# Side-chain replacements in a minibinder against the copper chaperone PCu(A)C

The binder covers a patch of strands and loops on PCu(A)C, a copper chaperone from Sphingomonadales. This surface combines aromatic and aliphatic side chains with an arginine, a glutamate and exposed backbone groups.

Target sequence: MAFGLAGCGEQPTEAEAKPVGPAGISAGNGRVMLSAVSGNPAAAYFDVTNAGDHDWMIRAASVQGAKGATMHVTQDGAMQETLQVMVKGGETVKFEPGGLHLMVDGLPDTAKAGTKTDVTLTFVGGDKVTFPAEIRAAGDER

Starting minibinder, 64 residues: GYFFALYRYENGLPQYMLLPDGVQNKKYKTKEEALKVAEKAVKKLKKEDPKKFKDVEVEIVEAQ

All structures and outcomes here come from computational prediction, and none from experiment. Each trial makes replacements in the best binder so far, called the reference, which is kept unless the variant comes out ahead.

## The second strand, loops and amino terminus

Trial 1 makes L13I in the second strand, where Leu13 rests against target His54 and Trp56. Predicted binding is essentially unchanged. Isoleucine retains only the His54 contact, suggesting that a similar aliphatic side chain can serve without reaching both rings.

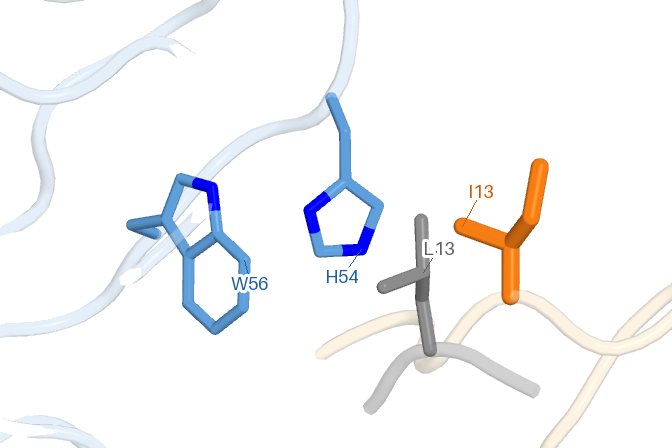
L13I beside target His54 and Trp56, with the old side chain gray, the new one orange and target residues blue. Only one of the repeated predictions is pictured each time, with dashes for its possible hydrogen bonds; the text follows the consensus of the predictions, so the two can differ.

Trial 2, V23G, removes a loop side chain with no lasting target contact. The variant comes out ahead in the prediction and becomes the reference. Gly23 makes no contact either, and binder Asn25 loses its hydrogen bond to the backbone of target Leu83, so the contacts do not explain the gain.

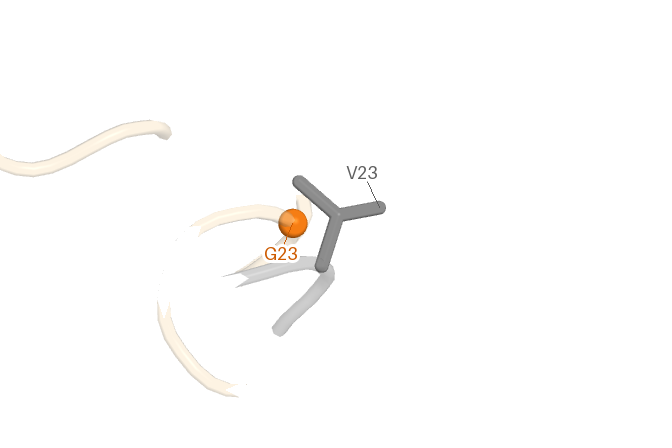
V23G, with no target residue near enough to draw.

In trial 3, L18F+E32K changes loop residue Leu18, which grazes target Met57, and helix residue Glu32, which has no steady partner on the target. Predicted binding is greatly improved, and both replacements are carried forward. Phe18 meets target Met86, Lys32 stays out of contact, and binder Glu59 gains contacts with target Val124, Gly125 and Gly126. The added packing may help, but neither replacement is tested alone.

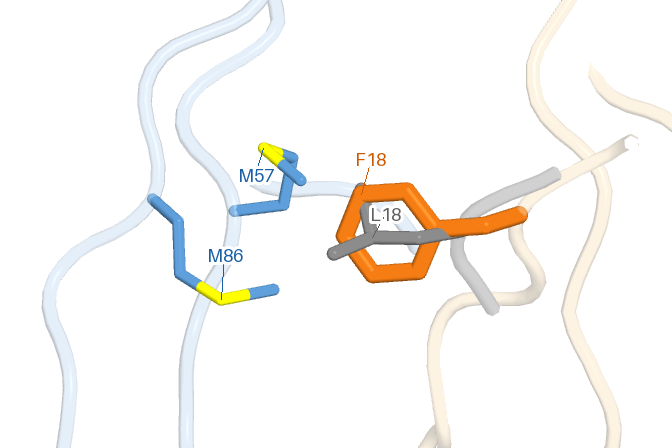
L18F near target Met57 and Met86.

Trial 4, G1S+Q24E, alters Gly1, which lies outside the interface, and Gln24, whose backbone hydrogen-bonds to target Gln84. The pair is predicted to diminish binding. Glu24 preserves that bond, but binder Tyr16 turns from target Gln84 toward Asp55, Trp56 and Met57, possibly a poorer arrangement.

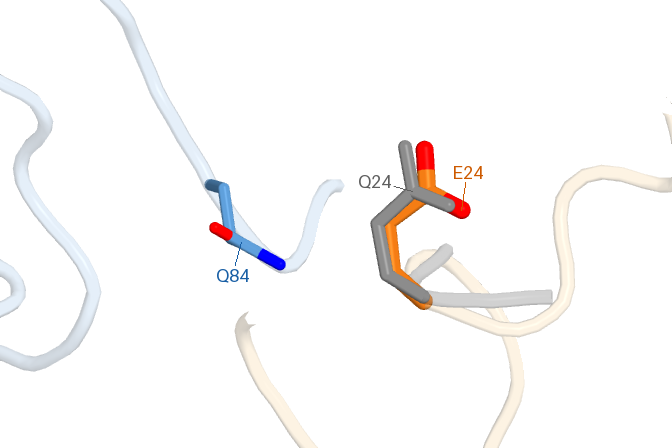
Q24E beside target Gln84.

Trial 5 tests G1S alone, at the same noncontacting terminus. It too comes out behind in the prediction. Ser1 finds no partner, binder Tyr16 again leaves target Gln84, and binder Pro14 leaves target Gly125. G1S could therefore account for the preceding loss, apparently through an indirect effect.

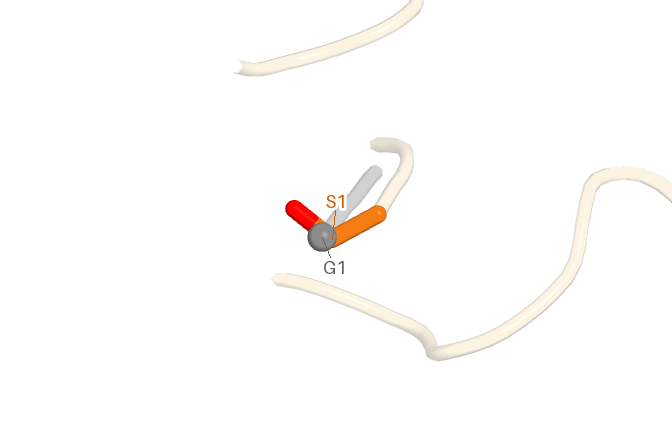
G1S, with no target residue within drawing range.

## The salt bridges

Trial 6 makes E59A+Q64R. In the third strand, Glu59 forms a salt bridge with target Arg59, lies against Val124 and hydrogen-bonds to the backbone of Gly125 and Gly126; binder Gln64 only brushes target Thr70. Predicted binding is sharply reduced, and no reliable binding geometry emerges. Alanine cannot make the glutamate's polar interactions, a plausible cause, although Arg64 may contribute.

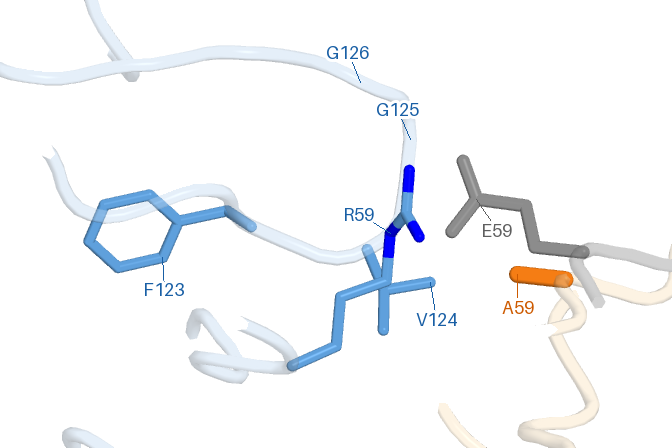
E59A among target Arg59, Val124, Gly125 and Gly126.

Trial 7, A5I+E59D, enlarges Ala5, which touches target Val124 from the first strand, and shortens the same glutamate. The variant falls far behind in the prediction, with its placement uncertain. Aspartate keeps the charge but may not reach both the arginine and the backbone, or isoleucine may crowd target Val124.

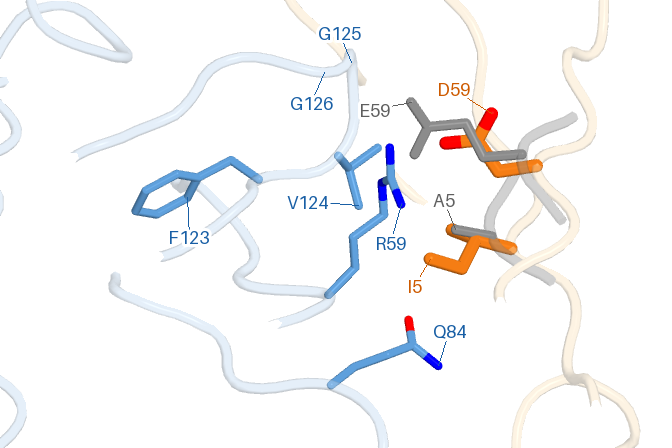
A5I+E59D with target Arg59, Gln84, Val124 and Gly125.

Trial 8, L13H+K27Y, replaces the leucine on target His54 and Trp56 together with loop residue Lys27, which pairs with target Glu81 and lies along Leu83. This is predicted to diminish binding greatly. The complex is too uncertain to assign contacts; losing either the aliphatic packing or the positive charge could matter.

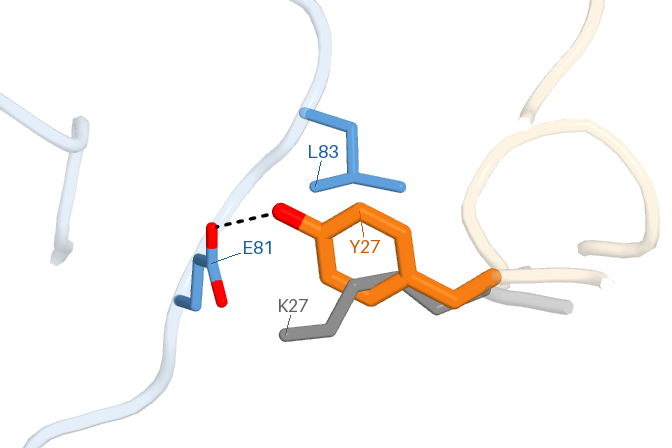
K27Y near target Glu81 and Leu83.

In trial 9, E59Q+Q64E neutralizes the partner of target Arg59 and puts an acid at the position that brushes target Thr70. Predicted binding is much reduced, and the binder cannot be placed with confidence. Glutamine has glutamate's length but cannot form a salt bridge. All three Glu59 variants point to a need for glutamate, though each carries a second replacement.

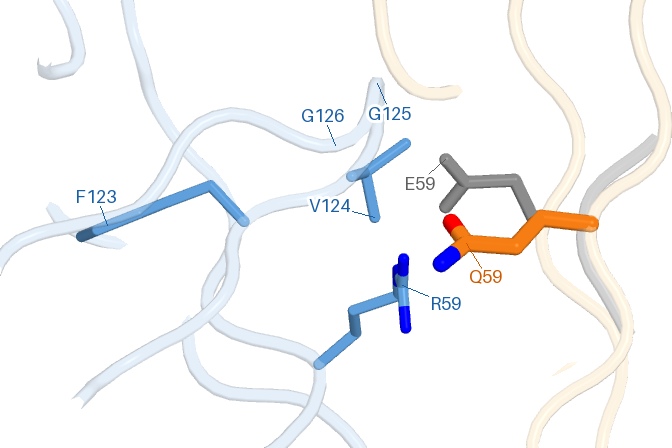
E59Q laid onto the reference pose, with target Arg59, Val124, Gly125 and Gly126.

## The sheet face and adjoining loops

Trial 10 makes Y16T+K32E. Tyr16, in the second strand, contacts target Met57, Gln84 and Val124 and hydrogen-bonds to Gln84, whereas binder Lys32 has no steady contact. Predicted binding stays about the same, so neither replacement is kept. Thr16 touches only target Met57, and binder Phe18 leaves target Met86. The tyrosine's wider contacts seem dispensable, although the two replacements could offset each other.

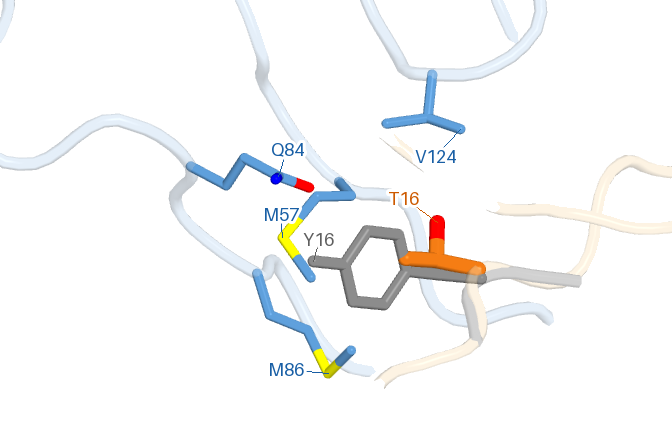
Y16T with target Met57, Gln84, Met86 and Val124.

Trial 11, Y7W, enlarges a first-strand ring that sits on target Val124 and Gly125. It comes out far behind in the prediction. Trp7 keeps only the Val124 contact, while binder Leu13 and Pro14 both lose target Trp56. The bulkier indole probably disturbs the seating of the neighboring strand.

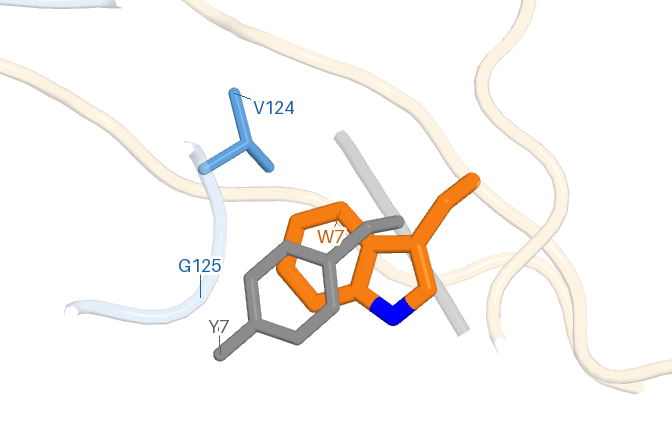
Y7W against target Val124 and Gly125.

Trial 12, F18L+Q24E, replaces the ring on target Met86 and the glutamine whose backbone bonds to target Gln84. Predicted binding is strongly reduced. Leu18 only skims target Met57 and Met86, Glu24 keeps the backbone bond, and binder Tyr16 loses target Gln84. Looser packing around the tyrosine or the new charge may be responsible.

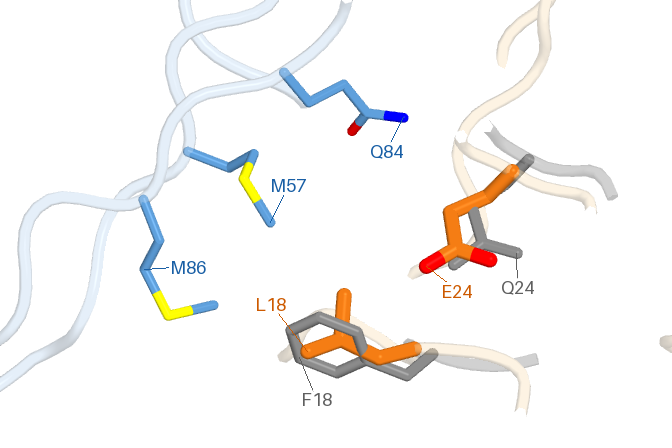
F18L+Q24E near target Met57, Gln84 and Met86.

In trial 13, L13K+V61E puts charges in place of Leu13, on target His54 and Trp56, and third-strand Val61, on target Arg59. The combination is predicted to diminish binding severely. Lys13 forms a salt bridge with target Asp53 and Glu61 with target Arg59, but the binder shifts and its Tyr7 loses target Val124 and Gly125. The new ion pairs apparently do not make up for the displaced packing.

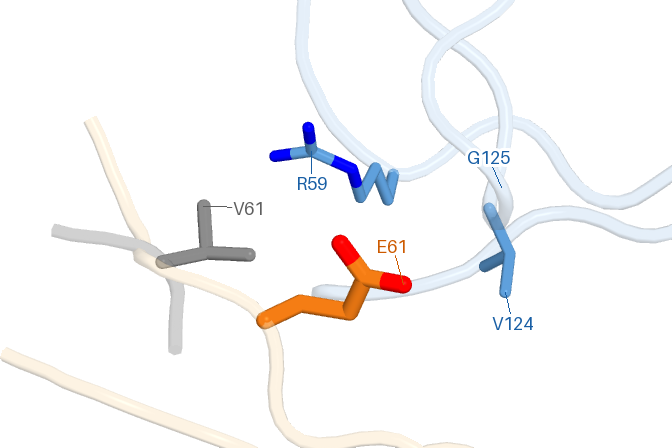
V61E with target Arg59, Val124 and Gly125.

Trial 14 makes P14N+Q15L in the second strand. Pro14 nestles against target Trp56 and Gly125, with a backbone hydrogen bond to target His54, which binder Gln15 lightly touches. The variant comes out well behind in the prediction. Asn14 adds a backbone bond with target Asp55, yet the binder moves and its Leu13 loses target Trp56. Proline's rigid, nonpolar ring may help seat this strand, though its effect is not isolated.

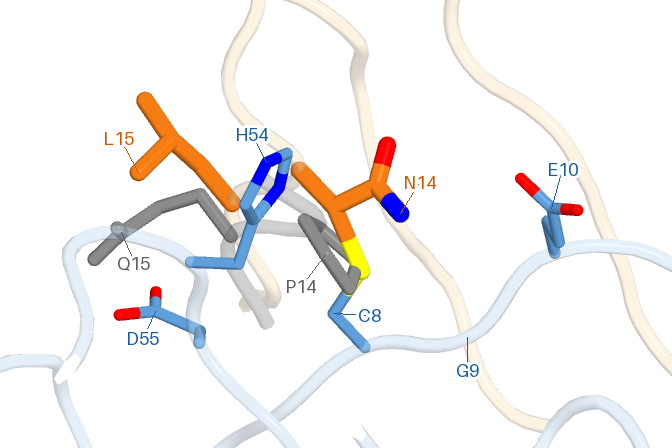
P14N+Q15L near target His54 and Asp55, with the old binder laid onto the new pose.

Trial 15, L13F+Q15F, introduces rings at Leu13, on target His54 and Trp56, and at Gln15, at the edge of that histidine. Predicted binding is greatly reduced. Both phenylalanines keep their predecessors' partners, but binder Pro14 loses its hydrogen bond to target His54 and its contact with Gly125, which suggests crowding.

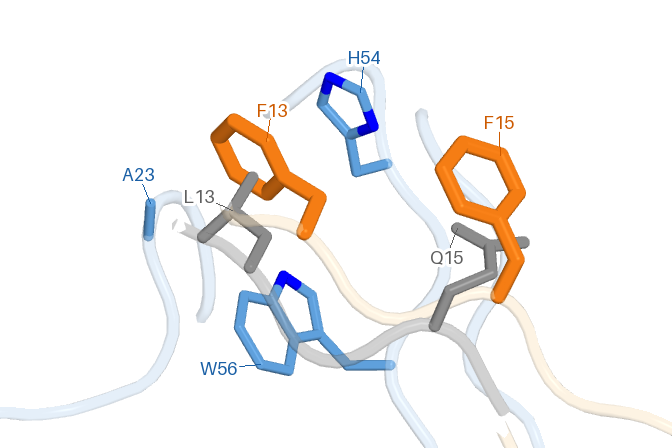
L13F+Q15F beside target His54 and Trp56.

Trial 16, Y16T+F18L, removes two rings: the tyrosine on target Met57, Gln84 and Val124, and the phenylalanine on target Met86. The pair is predicted to boost binding and enters the reference. Thr16 contacts target Met57, which Leu18 grazes; the backbone of binder Phe4 bonds to target Gln84, and binder Pro14 reaches target Val124. Smaller side chains may let the sheet settle better. Neither replacement gave a gain with its earlier partner, so their effects seem to depend on context.

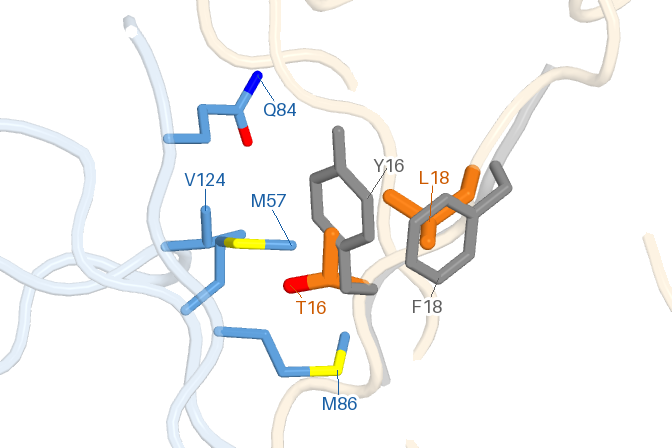
Y16T+F18L with target Met57, Gln84, Met86 and Val124.

In trial 17, L13H+Q24S changes the leucine on target His54 and Trp56 and the loop residue bonded to target Gln84. The variant lands far behind in the prediction. Ser24 maintains the backbone bond, while His13 touches only target His54. Because isoleucine also lost the tryptophan contact without penalty, histidine's polarity or shape is a likelier cause, and Ser24 may share in it.

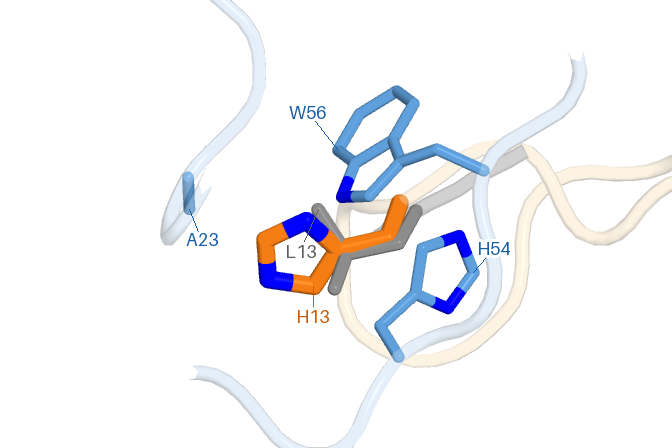
L13H near target His54 and Trp56.

Trial 18, F3L, shrinks a first-strand residue that spans target Arg59, Leu83 and Gln84. Predicted binding is reduced. Leu3 reaches only target Leu83, suggesting that the broad ring is needed to cover all three.

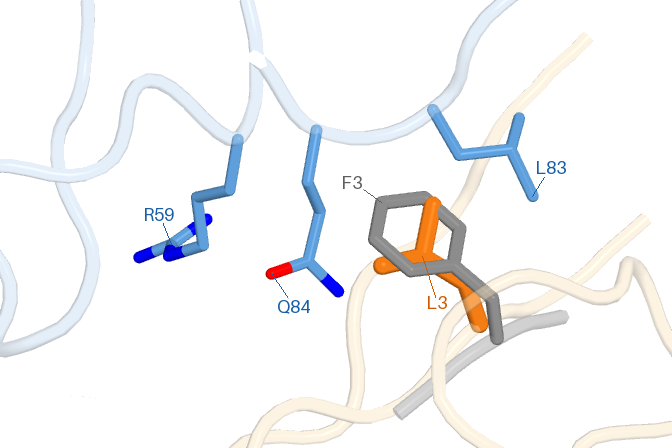
F3L with target Arg59, Leu83 and Gln84.

Trial 19, K27I, replaces the lysine that pairs with target Glu81 and leans on Leu83. Predicted binding is about level, and the reference stands. Ile27 gives up the salt bridge but still touches target Leu83, so aliphatic packing appears sufficient here.

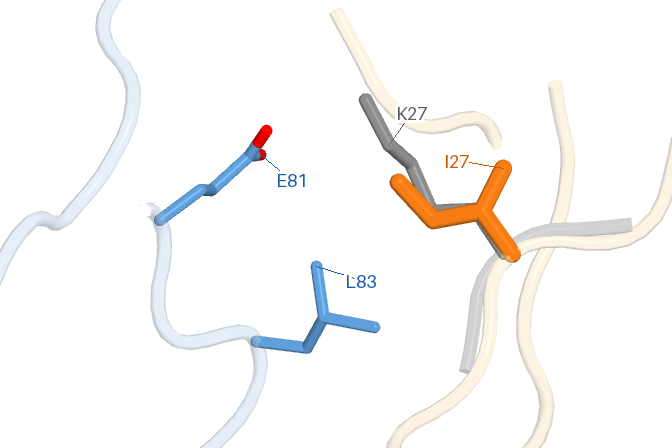
K27I beside target Glu81 and Leu83.

## The whole interface

The best design is that of trial 16, which comes out far ahead of the start in the prediction and has a confidently modelled interface. It carries Y16T+V23G+E32K, with position 18 back to leucine.

Final sequence: GYFFALYRYENGLPQTMLLPDGGQNKKYKTKKEALKVAEKAVKKLKKEDPKKFKDVEVEIVEAQ

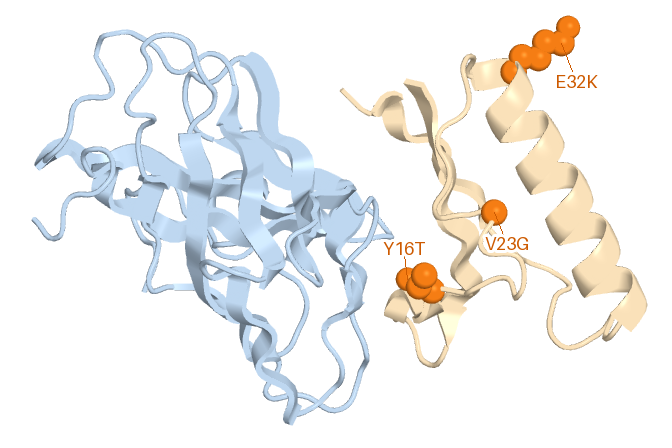
The final complex, with the target pale blue, the binder pale orange and side chains that differ from the start as orange spheres.

The predictions favor a closely fitting, largely nonpolar sheet face. This means a broad ring at binder position 3 across target Arg59, Leu83 and Gln84, and tyrosine rather than tryptophan at position 7 on target Val124 and Gly125. Mostly on the evidence of paired replacements, they also favor leucine or isoleucine at 13 and proline at 14 beside target His54 and Trp56, and glutamate at 59 to link target Arg59 with the Gly125 backbone.

In the binder, threonine at 16 with leucine at 18 suits the surface around target Met57, glycine is preferred to valine at 23, and position 27 accepts lysine or isoleucine against target Leu83. The predictions argue against serine at position 1, polar or aromatic residues at 13, any tested substitute for Glu59, and new salt bridges gained at the expense of existing packing.